Engineer: The target is an SMI1/KNR4 family protein from Acinetobacter.

Target sequence: MVECISNSIGKALVEKGSSLNSFFKLSVNYDYGYNYDYALIVGEKYFILGGFVKNNCLYYYIYDDYVRVVPTILFDIEKYCLNNDMSFYIDNNQGGCLGVVFNPLNKIDYWYEKYLDEDVDVVEIVNNIINLEL

Starting nanobody, numbered sequentially along the chain: QVQLVESGGGLVQPRGSLRLSCAASGFRLRHLLVSWYRQAPGKEREMVSTIHARKKRTNYSDSVKGRFTISRDNAKNTVYLHMNSLKPEDTAVYYCNAPFAFVFPWGQGTQVTVSS

Folding the sequences together gives this model.
Amino acid sequence: MVECISNSIGKALVEKGSSLNSFFKLSVNYDYGYNYDYALIVGEKYFILGGFVKNNCLYYYIYDDYVRVVPTILFDIEKYCLNNDMSFYIDNNQGGCLGVVFNPLNKIDYWYEKYLDEDVDVVEIVNNIINLEL
Amino acid sequence: QVQLVESGGGLVQPRGSLRLSCAASGFRLRHLLVSWYRQAPGKEREMVSTIHARKKRTNYSDSVKGRFTISRDNAKNTVYLHMNSLKPEDTAVYYCNAPFAFVFPWGQGTQVTVSS
């Protein structure tokens, strides 16, 4: 679980100031820009299913009524560590980039696209992982 | 291929109404956050409304609260923006978006023009 500190990349950059890794600062305006509102609740903690690197930008798969992709800069990530049940894999959903995700999702090609298409097996796997937090 | 297409814009009189559509093909919108944004000439793109996936949680910008309603029709794989009591300041290109990685840059949008 990680705490949300901002709804947008622009506000996150102001909140963190110069403490962010400058490499990730340069990459965070890639897809939707600094002012895009990710509709998160600041101060709320979100479950992290996995993450990936794309174009030098770090992203999480978070649970917010469904599994969503959001920039990691929106969260307080200072103390976050990989879960023992996560594995590195090639994230084909994101065009073949390096990722990490809860087992056994790491072994399912296009697991996130299948999840969004309501593939029965993938939906059940994702829901079981999320229910382990409860 | 996966695609989001905006439609339903047009020219309308003040206090008139329009319904915009955001239709998805190649994937299901049912489980996604879907947002409407708008951009007037010379201005930055701004949030208009959002609808969350499985819960009926909706958000509106202050400028449209009480006038606009966002809704989801999962059978048609479409999200709507019902715009009522339109004002000249609502004139803009309206965009829908459902962020999931790199797949959905901003589309062409649909023009809404409210005559003054």

All structures and binding effects here are predicted, not measured.

The first variant is L33E + A53L. Binder L33, in CDR1, makes a backbone hydrogen bond to target Y66, which A53 in CDR2 grazes. What happens?

Analyst: Predicted affinity falls, so the starting design remains the parent. No reliable pose emerges, leaving the cause unclear.

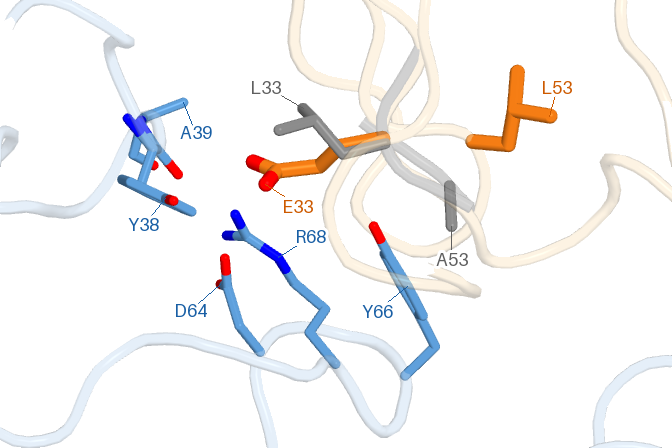
L33E + A53L overlaid on the parent's pose near target Y38, A39 and Y66, with old side chains gray, new ones orange and target residues blue. These views use one predicted model apiece and draw its polar contacts as dashes; a bond that most other predictions lack is treated as absent in the text.

Engineer: What about V103->Y? This CDR3 valine has no lasting target contact.

Analyst: Predicted affinity rises, and this becomes the parent. Y103 rests against target D31, probably because its ring reaches farther than valine.

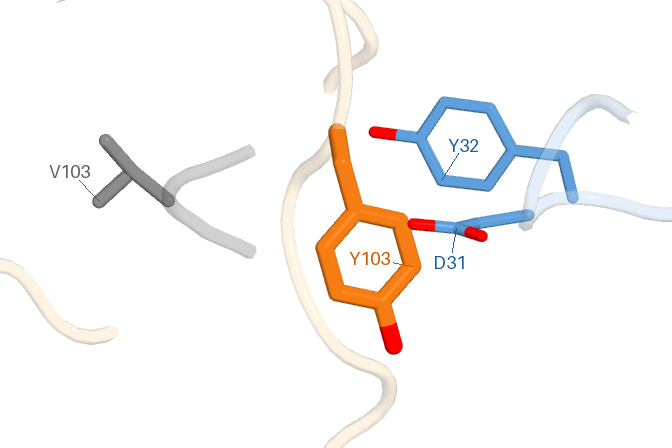
V103->Y near target D31 and Y32, with the old binder overlaid on the new pose.

Engineer: And L33->Q + F102->V + Y103->E? In this parent, L33 contacts target A39, F102 meets target F52, K54 and Y59, and Y103 touches target D31.

Analyst: It is inferior by the score and is dropped. Its placement is uncertain. Losing two rings or bringing glutamate near target D31 could hurt, but no swap is isolated.

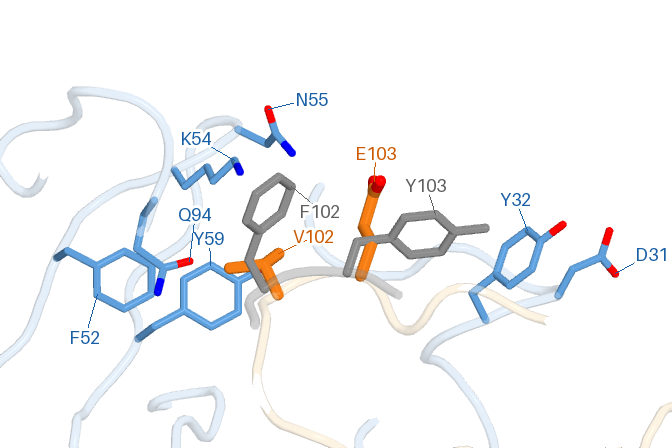
F102->V + Y103->E near target D31, F52, K54 and Y59.

Engineer: What does F102->P do alone, replacing the ring against target F52, K54 and Y59?

Analyst: Predicted affinity falls sharply, and the parent stays. There is no dependable pose. Within this CDR3 sequence, proline may sacrifice the aromatic contacts without settling anywhere useful.

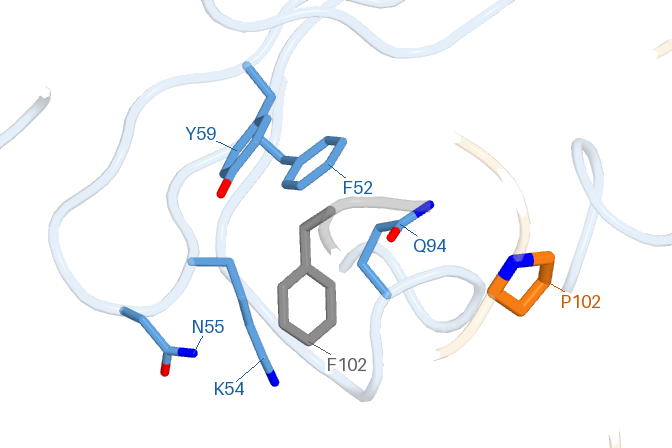
F102->P overlaid on the parent's pose near target F52, K54 and Y59.

Engineer: How about R57->T + T58->I + P99->H? Binder R57 forms a salt bridge with target D64, T58 has no stable contact, and P99 lies against target Y36.

Analyst: Predicted affinity is about unchanged, so the parent stays. The bridge disappears and I58 remains uninvolved, while H99 meets target Y38 and hydrogen-bonds to the target's V69 backbone. Gains may offset losses.

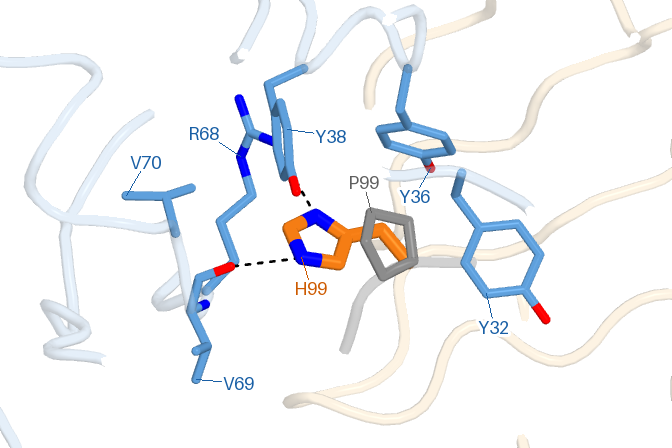
P99->H among target Y36, Y38 and V69.

Engineer: What of R28->L + F102->P? Binder R28 pairs with target E118, and F102 sits against target F52, K54 and Y59.

Analyst: The pair is expected to reduce affinity and is set aside. No trustworthy pose explains it, though the direction matches proline alone in this parent.

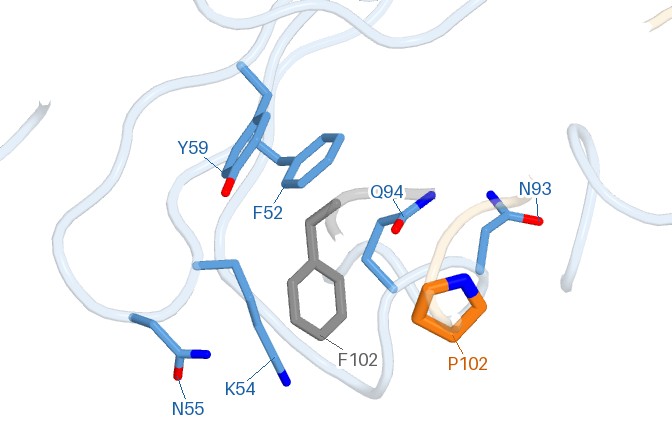
F102->P overlaid on the parent's pose beside target F52, Y59 and Q94.

Engineer: And H52->T + F102->P? Binder H52 brushes target A39 and D64, while F102 has those same partners.

Analyst: This variant is inferior by the score, so the parent holds. The binder cannot be placed reliably, and proline is again a plausible cause.

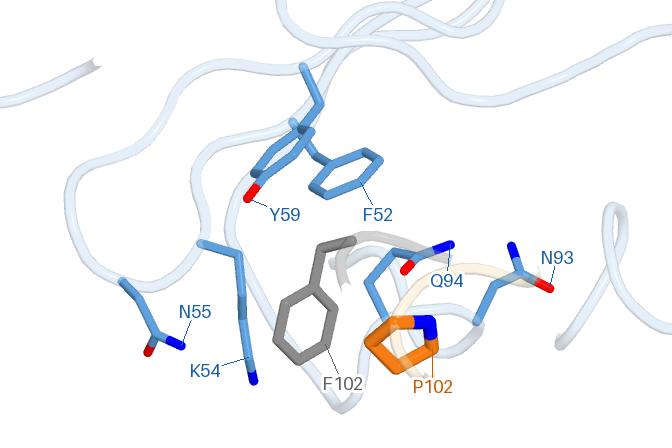
F102->P overlaid on the parent's pose by target F52, K54 and Y59.

Engineer: What happens with H31->K + A53->G + P99->L? Binder H31 touches target Y66 and hydrogen-bonds to target E118, A53 grazes that same tyrosine, and P99 contacts target Y36.

Analyst: Predicted affinity rises, and all three carry forward. K31 keeps the Y66 contact and forms a salt bridge with E118, while L99 spans target Y36 and Y38. Binder H52 also engages target D64 and R68, though W106 loses target Y32. Charge pairing and broader nonpolar contact probably help, but the credit cannot be divided.

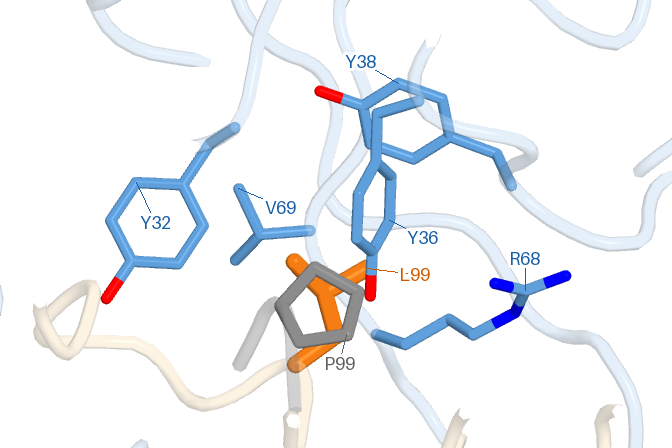
P99->L among target Y32, Y36 and Y38.

Engineer: What about R28->L alone? In this parent, R28 has no persistent partner.

Analyst: The variant is about level by the score and is not kept. L28 only skims target L116, suggesting that this position contributes little here.

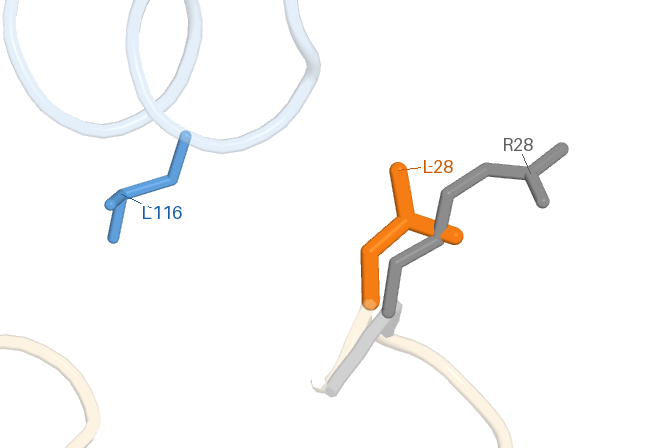
R28->L beside target L116.

Engineer: And L33->E + G53->A + A101->S? Binder L33 lies against target Y38 and A39, G53 grazes target D65, and A101 contacts target Y112.

Analyst: These swaps are expected to reduce affinity greatly and are discarded. No credible pose results. Every variant with a polar residue at binder position 33 fares worse, hinting that its contact needs a nonpolar side chain, although other swaps always accompany it.

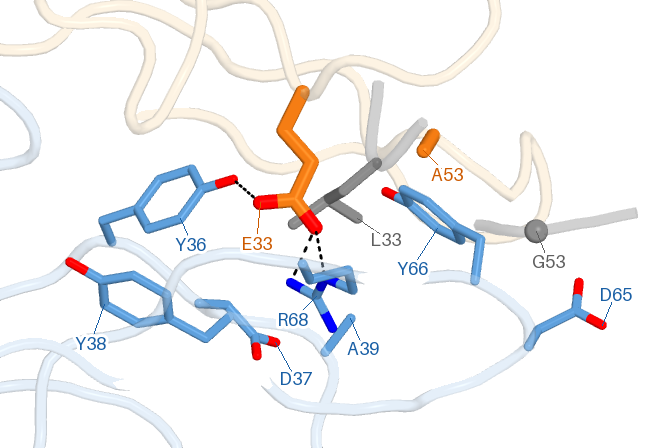
L33->E + G53->A near target Y38, A39 and D65.

Engineer: How does H52->T + R57->T + Y103->E fare? Binder H52 hydrogen-bonds to target D64 and touches target Y66 and R68. R57 bridges to D64 and bonds to the target's A39 backbone, though it lies near the like-charged R68. Y103 brushes target Y32.

Analyst: Predicted affinity falls, and the parent stays. T52 merely grazes target A39, while T57 and E103 find no stable partners. Removing both side chains that hold target D64 is a likely cost.

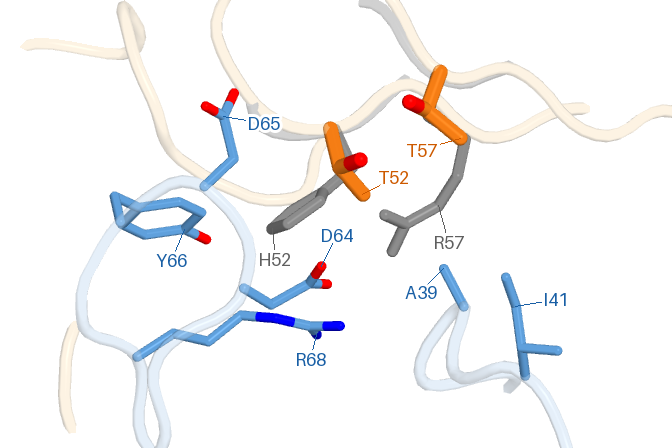
H52->T + R57->T near target A39, D64 and R68.

Engineer: What about K31->L + L32->Q + H52->R? Binder K31 bridges to target E118, H52 bonds to target D64, and all three touch target Y66.

Analyst: Predicted affinity hardly moves, so none is kept. L31 retains Y66 but loses the bridge, and Q32 makes only glancing contact. R52 forms a salt bridge with D64, perhaps compensating, despite the nearby positive charge of target R68.

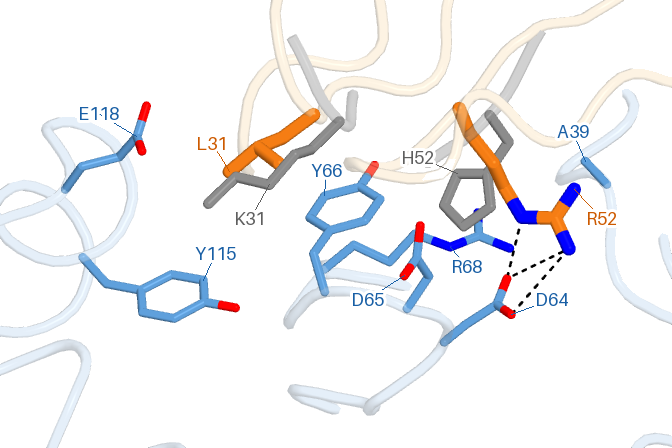
K31->L + H52->R near target D64, Y66, R68 and E118.

Engineer: And R28->L + R54->Y + A101->G? Binder R28 has no regular contact, R54 makes a salt bridge and a backbone hydrogen bond with target D65, and A101 meets target Y112.

Analyst: This variant is superior by the score and becomes the parent. Y54 keeps the backbone bond, rests on D65 and hydrogen-bonds to target E118. G101 lightly touches target V69, Y112 and L116, L28 stays free, and K31 gains a bond to the L116 backbone. Tyrosine's new bond or glycine's flexibility could be responsible.

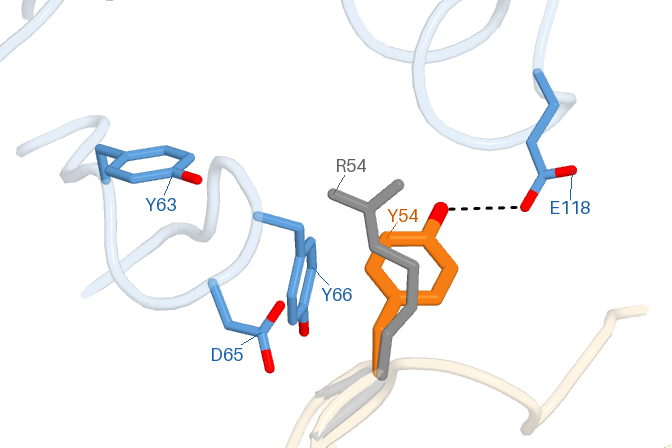
R54->Y near target D65, Y66 and E118.

Engineer: What does F100->R + F102->P do? Binder F100 contacts target L116, and F102 now lies against target F52 and K54.

Analyst: The pair is expected to enhance affinity and carries forward. R100 keeps the L116 contact, while P102 nestles among target F52, Y59, V69 and Q94. Proline now follows L99, R100 and G101, which may let the loop adopt a shape that was unavailable earlier. Its effect cannot be separated from that of R100.

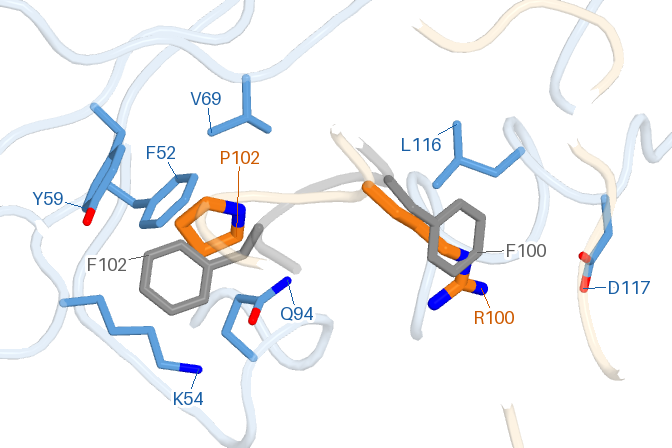
F100->R + F102->P near target F52, Y59, V69, Q94 and L116.

Engineer: How about K55->G? Binder K55 leans on target D65 and makes a backbone hydrogen bond to it.

Analyst: Predicted affinity stays about the same, and the parent is retained. G55 loses that contact, while binder H52 gains contacts with target A39 and Y66. The lysine seems dispensable, perhaps because its neighbors adjust.

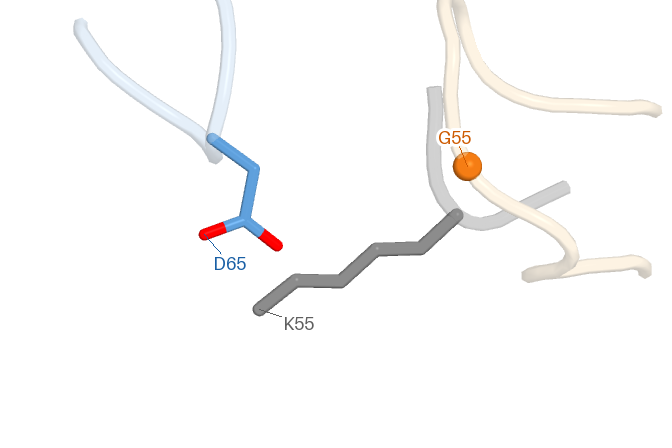
K55->G beside target D65.

Engineer: And H52->T + Y54->G + F104->P? Binder H52 engages target D64, Y66 and R68, Y54 bonds to target D65 and E118, and F104 makes a backbone hydrogen bond to target Y32.

Analyst: It roughly ties by the score and is not adopted. T52 and G54 make only faint contact, while binder P104, N97 and L99 gain contact with target Y36. That may compensate, but the contacts do not fully explain why the lost bonds cost so little.

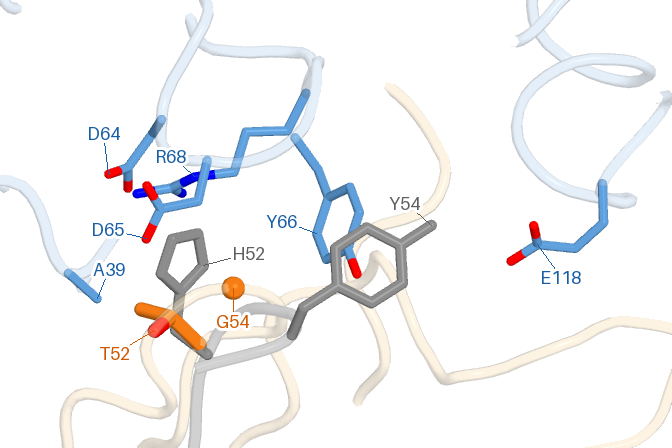
H52->T + Y54->G near target D64, D65, Y66 and E118.

Engineer: Which design is best overall?

Analyst: The one carrying R28->L + H31->K + A53->G + R54->Y + P99->L + F100->R + A101->G + F102->P + V103->Y. It is far superior to the start by the score, and its interface is predicted with moderate confidence.

Final sequence: QVQLVESGGGLVQPRGSLRLSCAASGFLLRKLLVSWYRQAPGKEREMVSTIHGYKKRTNYSDSVKGRFTISRDNAKNTVYLHMNSLKPEDTAVYYCNALRGPYFPWGQGTQVTVSS

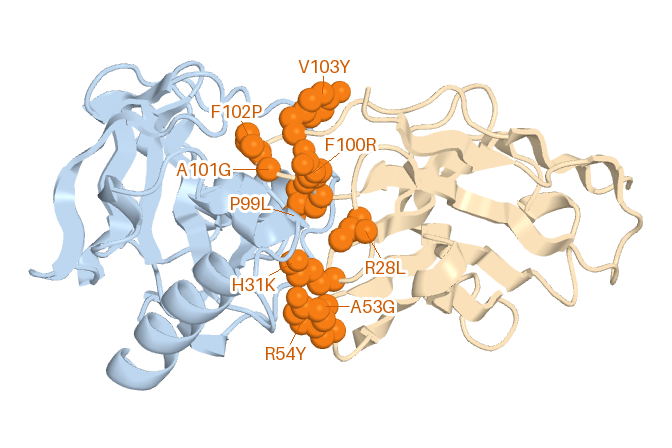
The final complex, with the target pale blue, the binder pale orange and side chains that differ from the start as orange spheres.

Engineer: What does this target want from a binder?

Analyst: The predictions favor positive or hydrogen-bonding partners for its acidic residues. Binder R30, K31 and Y54 serve target E118, while binder H52 and R57 serve target D64.

They also favor nonpolar and aromatic side chains along target Y32, Y36 and Y38, supplied by binder L33, L99 and Y103 and framework Y37 and W106. Only Y103 has its predicted benefit isolated by a single swap. Against target F52 and Y59, binder position 102 suits phenylalanine in the earlier loop, and proline only in the loop carrying L99, R100 and G101.

The predictions argue against introducing that proline into the earlier loop. More tentatively, since the swaps come in groups, they disfavor polar residues at binder position 33, glutamate at 103, and removing both partners of target D64 at once.